Mutating a minibinder against a pearl oyster C1q domain-containing protein

The target is a C1q domain-containing protein from Pinctada imbricata, with the sequence: MKTREMSHVFSFHFSLSKAYYFLFCLVSKPNVTLGNSEAVKFDQVIENIGGGYNPATGKFTAPVSGIYSISVSIMSEPTNEMHLGIMRNDVRLSVVYSNKGTYPQATNTLNFSMKKGDTAWVQRITGRVLHAPANMPYNVFTAVLIAMT

The starting design is a 74-residue minibinder: MSKLRAVLSKLSEYLDEVEKLSDEEVINEIVEEIRKETGYSEDIARQMAKSILNILKNALSGGNEEVRKAIEES

Here is the predicted structure of the unmutated complex.
């Protein structure tokens, strides 16, 4: 590994080791009805270090400007696909799609810039019900600050 | 929580070794540390470990160029 590559690994290592801003939350109840463009509310907050996440709105607000890593994992019911957008403010940066079938689970992870006050959230595109039995972490929203800018 | 910060700190110390292990091996080690430090259930700890590993892999992959540029310009 070259010196420059080691510097990047060290910088990531330093940011993660501080863990000042870390979100891990899940859906503990099925949201039987999601409206068009509605936010998925990950209502069970396991970790909200830095306090950026509001379970009532389903939105993570960046407490500081930086590069954030966002990971969304979802599980669909056998009869319904789930197609969700990964949003920064009103811009859809990516999607996560879980097909119908035998409870398939899909995950998408991406890094992107957020200014302090920007929001990251998961928007319903299609699908009505996530498979979310109580206390099972099938549907999770994770956010972590990688680097301040 | 300070307990989760301790787990994340240990992962950063093993970064080079993480690159050499299989995904399953890394996940199992993260799960063990999370459960010891937090007492979270196996299911929660395992999903958290998967999320953390996905984050680490994304940061080390081709997406590193964007992260690297942001760090260098900050």
């Amino acid at each position: 590994m070259k010196t420059r590559e080691m510097s990047h690994v060290f910088s990531f290592h330093f940011s993660l080791s501080k863990a000042y801003y870390f979100l891990f939350c899940l859906v503990s109840k099925p949201n039987v009805t999601l409206g068009n463009s509605e936010a998925v509310k990950f209502d069970q907050v396991i970790e909200n270090i830095g306090g950026g996440y509001n379970p009532a709105t389903g939105k993570f607000t960046a407490p500081v400007s930086g590069i954030y890593s966002i990971s969304v994992s979802i599980m669909s019911e056998p009869t319904n696909e789930m197609h969700l957008g990964i949003m920064r403010n009103d811009v859809r940066l990516s999607v996560v799609y879980s097909n119908k079938g035998t409870y398939p689970q899909a995950t998408n992870t991406l890094n992107f810039s957020m200014k302090k006050g920007d929001t990251a959230w998961v928007q319903r595109i299609t699908g009505r019900v996530l498979h979310a039995p109580a206390n099972m972490p099938y549907n999770v929203f994770t956010a972590v600050l990688i680097a301040m800018t | 929580m300070s307990k989760l910060r301790a787990v994340l700190s240990k992962l950063s110390e093993y970064l080079d070794e993480v690159e050499k292990l299989s995904d399953e091996e890394v996940i199992n080690e993260i799960v063990e540390e999370i459960r010891k430090e937090t007492g979270y259930s196996e299911d929660i700890a395992r999903q958290m470990a998967k999320s953390i590993l996905n984050i680490l892999k994304n940061a080390l992959s081709g997406g590193n160029e964007e992260v690297r540029k942001a760090i260098e310009e900050s």

All structures and effects described here come from computational predictions assessed at the binding interface, not from measurements.

The first mutant combines L4F and N58S. Binder L4, in helix 1, packs against target F22 and E47, while N58, in helix 3, hydrogen bonds to target N111 and the backbone of T109. Predicted affinity increases, and this mutant becomes the running best. F4 keeps the partners of the leucine. S58 gives up T109 but bonds to N111 through both its side chain and its backbone. The shorter side chain may let the helix sit closer to the target, although either mutation could account for the gain.

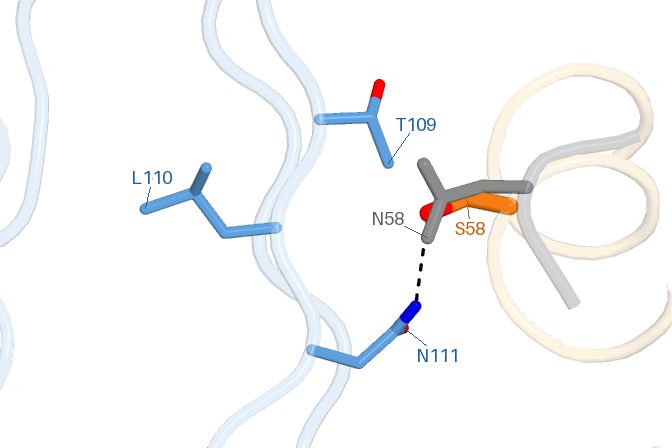
N58S near target T109, L110 and N111, with the old side chain in gray, the new one in orange and target residues in blue. Dashes in these pictures mark polar contacts in a single prediction; the text counts only contacts that most of the models share.

R5F replaces a helix 1 arginine that lies against target Y20 and I49. The mutant ranks about the same and is not kept. F5 only grazes target A19, and the binder shifts, with its K3 forming a salt bridge to target E47 while other contacts disappear. Gains and losses may roughly cancel.

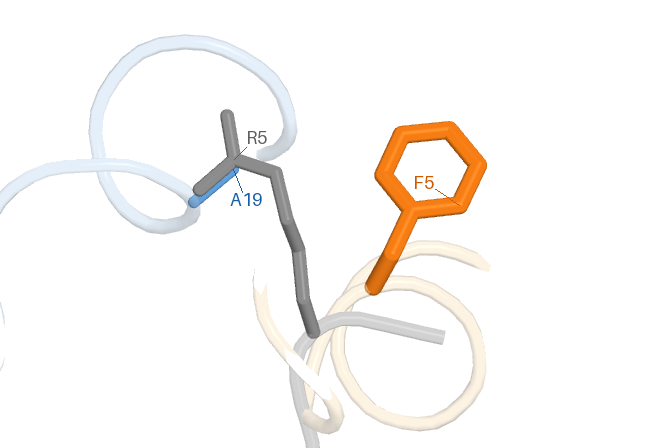
R5F beside target A19, with the old binder laid onto the new pose.

Next come F4M and A59L. Binder F4 rests on target F22 and E47, and A59, in helix 3, hardly reaches target N111 and I146. The pair is expected to enhance affinity, and both mutations are carried forward. M4 has the same partners as F4, while L59 now packs on target I146, as does binder I71. Leucine plausibly fills hydrophobic space that alanine left open, and flexible methionine may fit better than a rigid ring, but this mutant cannot separate the two effects.

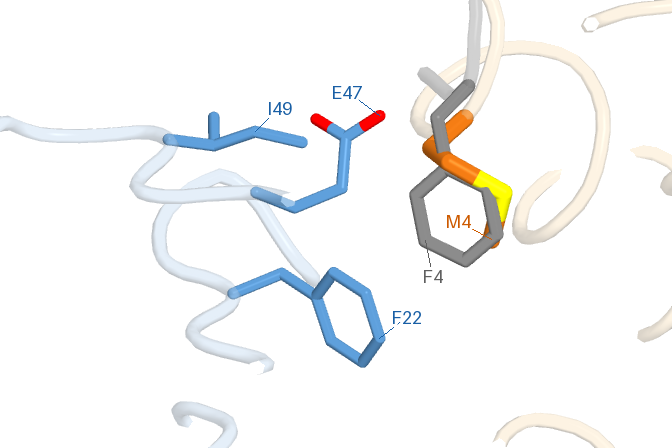
F4M with target F22, E47 and I49.

L8Y and I52L alter a helix 1 leucine that touches target A19 and F22, and a helix 3 isoleucine with no stable partner on the target. Predicted affinity is essentially unchanged, so the running best stays. Y8 lies against target K18 and A19, and L52 picks up F22. The contact with F22 seems simply to pass from one binder residue to another.

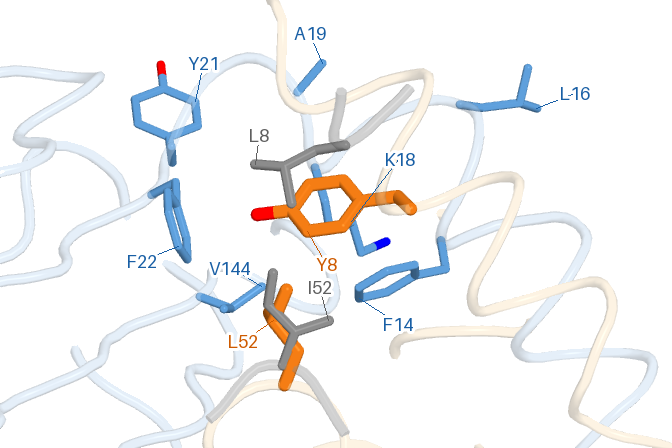
L8Y and I52L among target residues including K18, A19 and F22.

S51N lengthens a helix 3 serine that packs against target T142 and hydrogen bonds to it. The ranking hardly moves, and serine is retained. N51 still touches T142 but bonds to target S71 and S73 instead. This hydroxyl-rich patch appears to accept either small polar side chain, with no clear reward for switching partners.

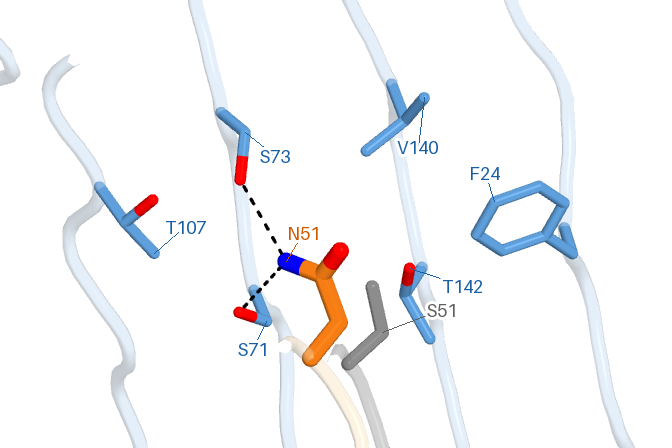
S51N near target S71, S73 and T142.

N54S shortens a helix 3 asparagine that only brushes target S71, T107 and T109. This mutant ranks higher and takes over as the running best. S54 hydrogen bonds to T109, and the pose adjusts so that binder S58 packs on target T109, binder L8 on target Y20 and binder M48 on target I46. Serine probably places a hydroxyl at the right distance from the threonine, where the longer amide found no steady partner. Some of the benefit may come from the new pose.

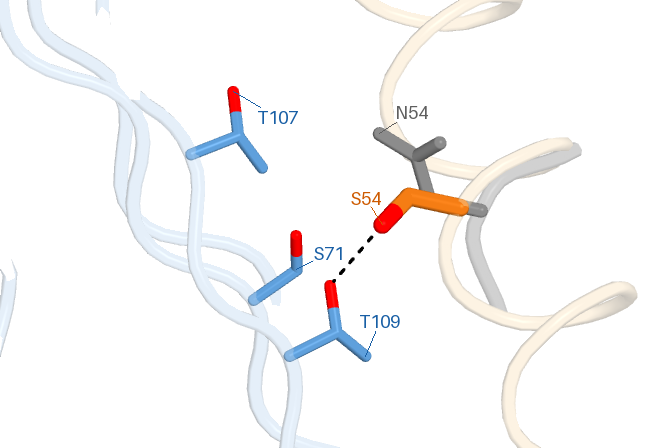
N54S facing target S71, T107 and T109.

M4F and Q47A are tried together. Binder M4 contacts target F22 and E47. Binder Q47, in helix 3, lies across target F24, P137 and V140 and hydrogen bonds to Q105. Predicted affinity decreases, and neither mutation is kept. Of the glutamine's partners, A47 holds only P137. F4 has the same neighbors as the methionine, but the pose shifts and binder L8 leaves target Y20. The truncated glutamine is a tempting explanation, though the pairing leaves the cause open.

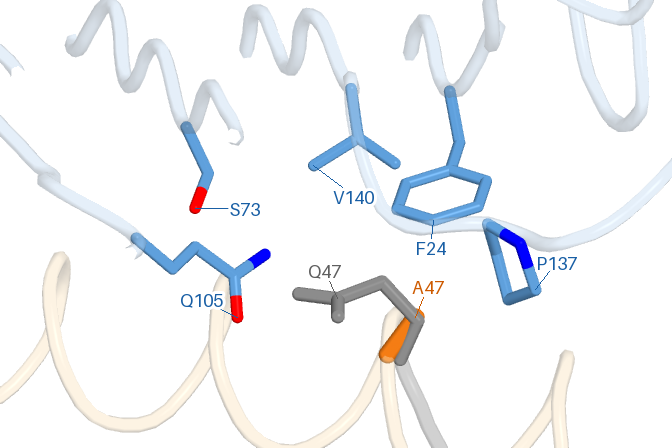
Q47A with target F24, Q105, P137 and V140.

Another mutant pairs Q47A with E72A. Besides the glutamine that spans target F24, Q105, P137 and V140, it removes a helix 4 glutamate in marginal contact with target V9 and H13. It ranks level with the running best, which is retained. A47 again touches only P137, and A72 has no steady partner. Unless E72A compensates, Q47 matters less than its contacts suggest, which points to M4F as the cause of the previous decrease.

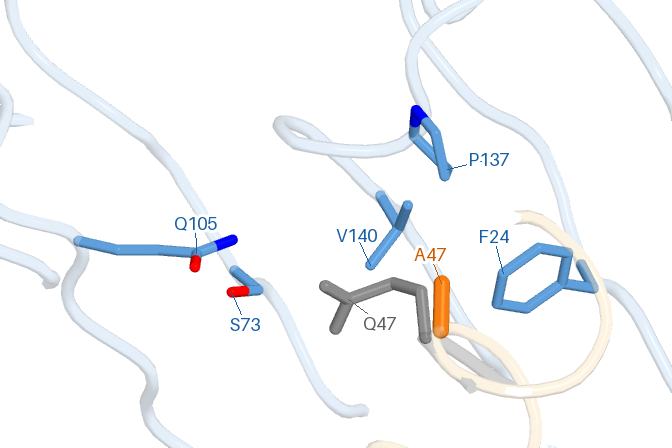
Q47A, from the mutant that also carries E72A, near target F24, Q105, P137 and V140.

L8W puts a large indole ring in place of the binder leucine that packs on target Y20 and F22. The mutation is expected to reduce affinity and is discarded. W8 reaches target F14, K18, F22 and V144 but loses Y20, and binder M48 comes away from target I46. The ring may disturb a fit that leucine already satisfies. Touching more of the target does not necessarily improve a design.

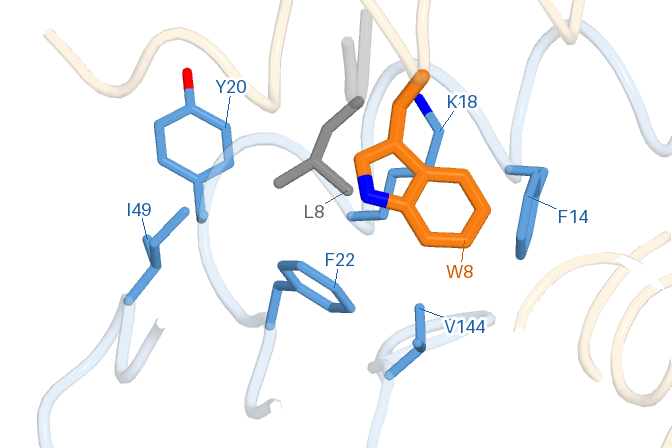
L8W among target F14, K18, Y20, F22 and V144.

L59F and L60S change adjacent leucines in helix 3. Binder L59 packs against target F10 and I146, and L60 against target T3. Predicted affinity decreases sharply, so both leucines stay. F59 keeps I146 but trades F10 for F12 and N111, while S60 touches target M1. The pose moves, breaking the contacts of binder L8 with target Y20 and binder S58 with target T109. The ring may be too bulky, or the serine may remove needed hydrophobic packing, or both.

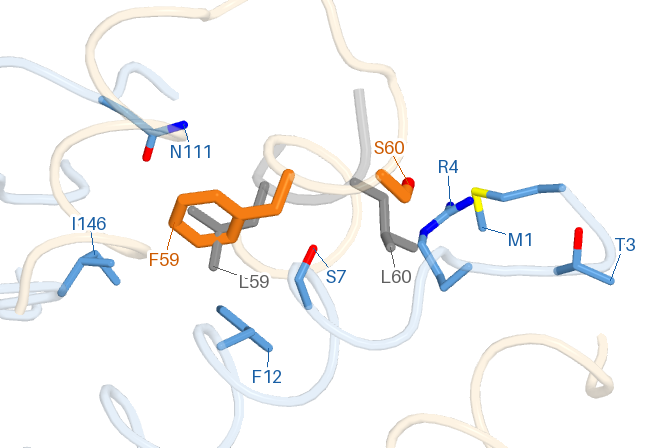
L59F and L60S with target residues including M1, T3, F12, N111 and I146.

L8K and S54L replace the binder leucine on target Y20 and F22 and the binder serine bonded to target T109. This mutant ranks far lower and is dropped. K8 finds no lasting contact, and in the shifted pose binder M4 and R5 also lose their target partners. L54 packs on target T107 but has no hydroxyl to offer T109. Each mutation looks chemically mismatched, one bringing charge to an aromatic patch and the other a hydrocarbon to a polar one, but their shares of the loss are unknown.

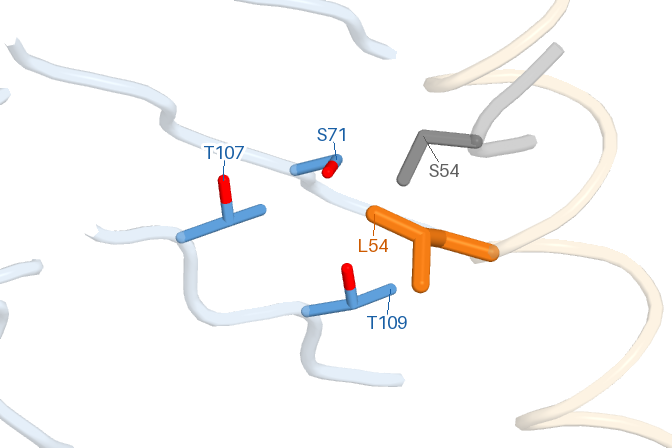
S54L near target S71, T107 and T109.

In helix 3, M48L changes a methionine lying on target F24 and I46, and S58N restores the starting asparagine where serine packs on target T109 and bonds to N111. Together they are expected to reduce affinity greatly, and the running best stands. L48 keeps F24 but exchanges I46 for F22. N58 regains its bond to the T109 backbone and still bonds to N111, yet the binder shifts, and its Y40 loses a hydrogen bond to the backbone of target I46 and packing on E47. Either the branched leucine or the longer asparagine could be displacing the helix.

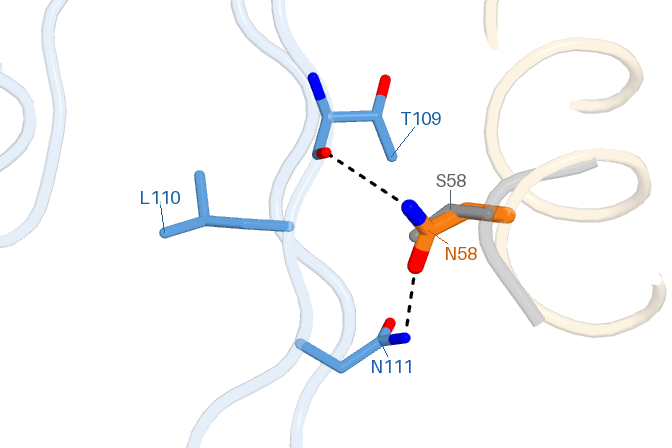
S58N beside target T109, L110 and N111.

E17K reverses the charge of a helix 1 residue that has no steady contact with the target. Predicted affinity stays about the same, and the mutation is not adopted. K17 makes no contact either, so the position probably faces solvent, where either charge is tolerated.

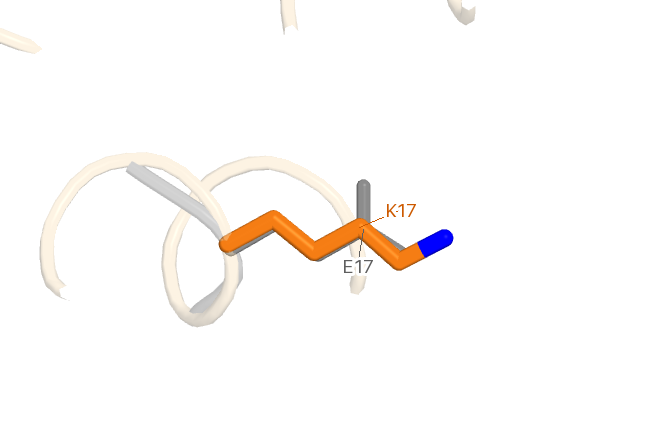
E17K, with no target residue close enough to be drawn.

E19K makes the same reversal at a helix 1 glutamate that forms a salt bridge with target R4. The mutant ranks alongside the running best and does not replace it. The bridge is gone and K19 has no stable partner. An exposed ion pair competes with water, which may explain why this one contributes so little.

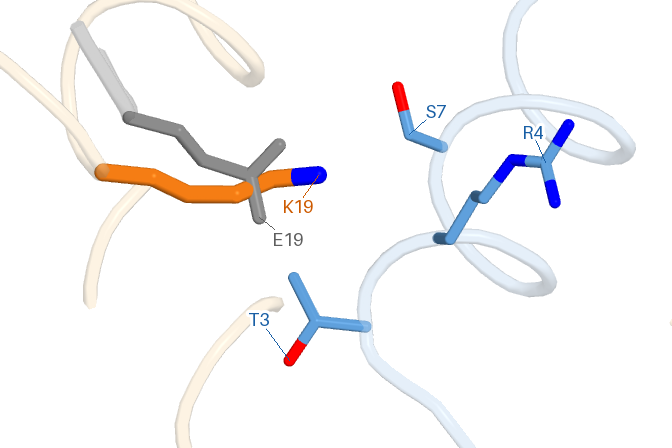
E19K near target T3, R4 and S7.

L11I and I55T change a helix 1 leucine on target F14 and a helix 3 isoleucine on target S69, S71 and V144. There is a large decrease in predicted affinity, and both mutations are rejected. I11 merely skims target K18. T55 touches F14 and hydrogen bonds to S69 but no longer reaches S71 or V144. A new hydrogen bond may be poor payment for lost hydrophobic packing, although the damage cannot be assigned to either position alone.

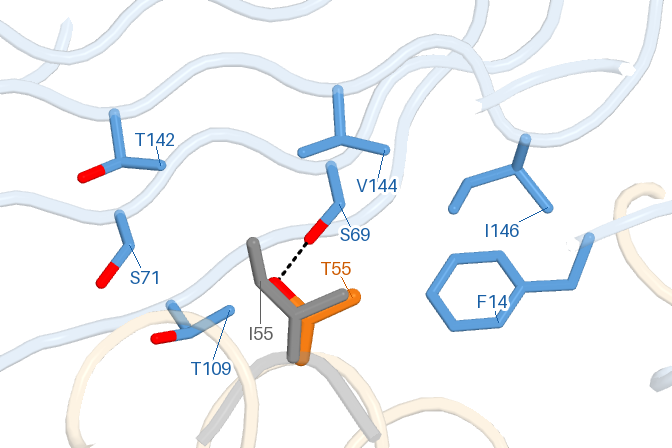
I55T among target F14, S69, S71 and V144.

M4F now appears by itself, replacing the binder methionine on target F22 and E47. It ranks lower, and methionine remains. F4 touches the same residues, so its own contacts do not explain the result, but binder L8 again loses target Y20. The stiff ring may alter how helix 1 settles. This supports the view that F4M contributed to the earlier gain, and that M4F was enough to account for the decrease seen alongside Q47A.

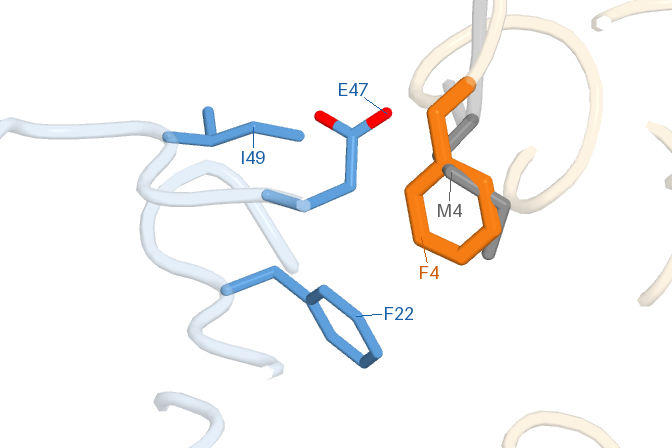
M4F with target F22, E47 and I49.

L8I and R68E replace the binder leucine on target Y20 and F22 and a helix 4 arginine resting on target M6. Predicted affinity decreases, leaving the running best in place. I8 retains F22 but swaps Y20 for K18, and binder I55 loses target V144. E68 forms a salt bridge with target K2. Isoleucine branches closer to the backbone than leucine and may fit less well, though the charge reversal could also be responsible.

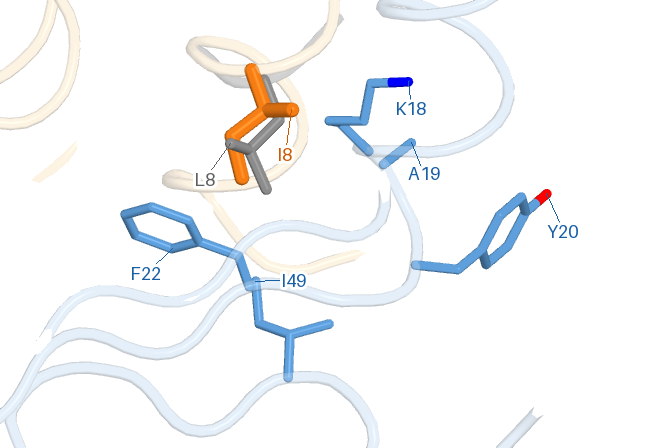
L8I near target K18, Y20 and F22.

The best design overall is the running best established by N54S. It carries L4M, N54S, N58S and A59L, ranks far higher than the starting design, and has a confidently predicted interface. Its sequence is: MSKMRAVLSKLSEYLDEVEKLSDEEVINEIVEEIRKETGYSEDIARQMAKSILSILKSLLSGGNEEVRKAIEES

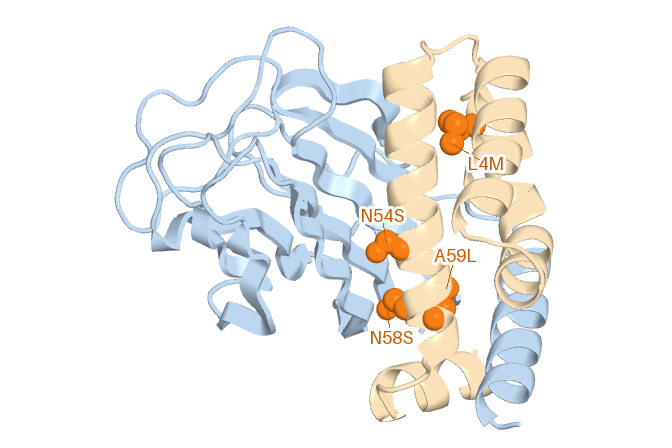
The whole final complex, with the target in pale blue, the binder in pale orange and the side chains that differ from the start as orange spheres.

The predictions favor a binder with moderately sized aliphatic side chains on the target's hydrophobic patches and short polar ones against its strand residues T109 and N111. In helix 1, methionine at position 4 is preferred to phenylalanine against target F22 and E47. Leucine at position 8 suits target Y20 and F22, and tryptophan is disfavored there. Every mutant that ranks lower lacks the contact between binder position 8 and target Y20, although that may be a sign of a good pose more than its cause.

In helix 3, the clearest preference is for serine over asparagine at position 54, where it bonds to target T109. Mutants with paired changes suggest keeping serine at 58 for target N111, and hydrophobic residues at binder positions 11, 48, 55, 59 and 60. These are L11 on target F14, M48 on target F24 and I46, I55 on target V144, L59 on target F10 and I146, and L60 on target T3. Binder Y40 and I71 also make extensive contacts but are untested.

Binder positions 5, 17, 19 and 51, and probably 47 and 72, tolerate the substitutions tried without a predicted gain. The changes to avoid appear to be bulkier side chains at positions that already fit, charged or polar residues on the hydrophobic patches, and trades of established packing for a new hydrogen bond or salt bridge.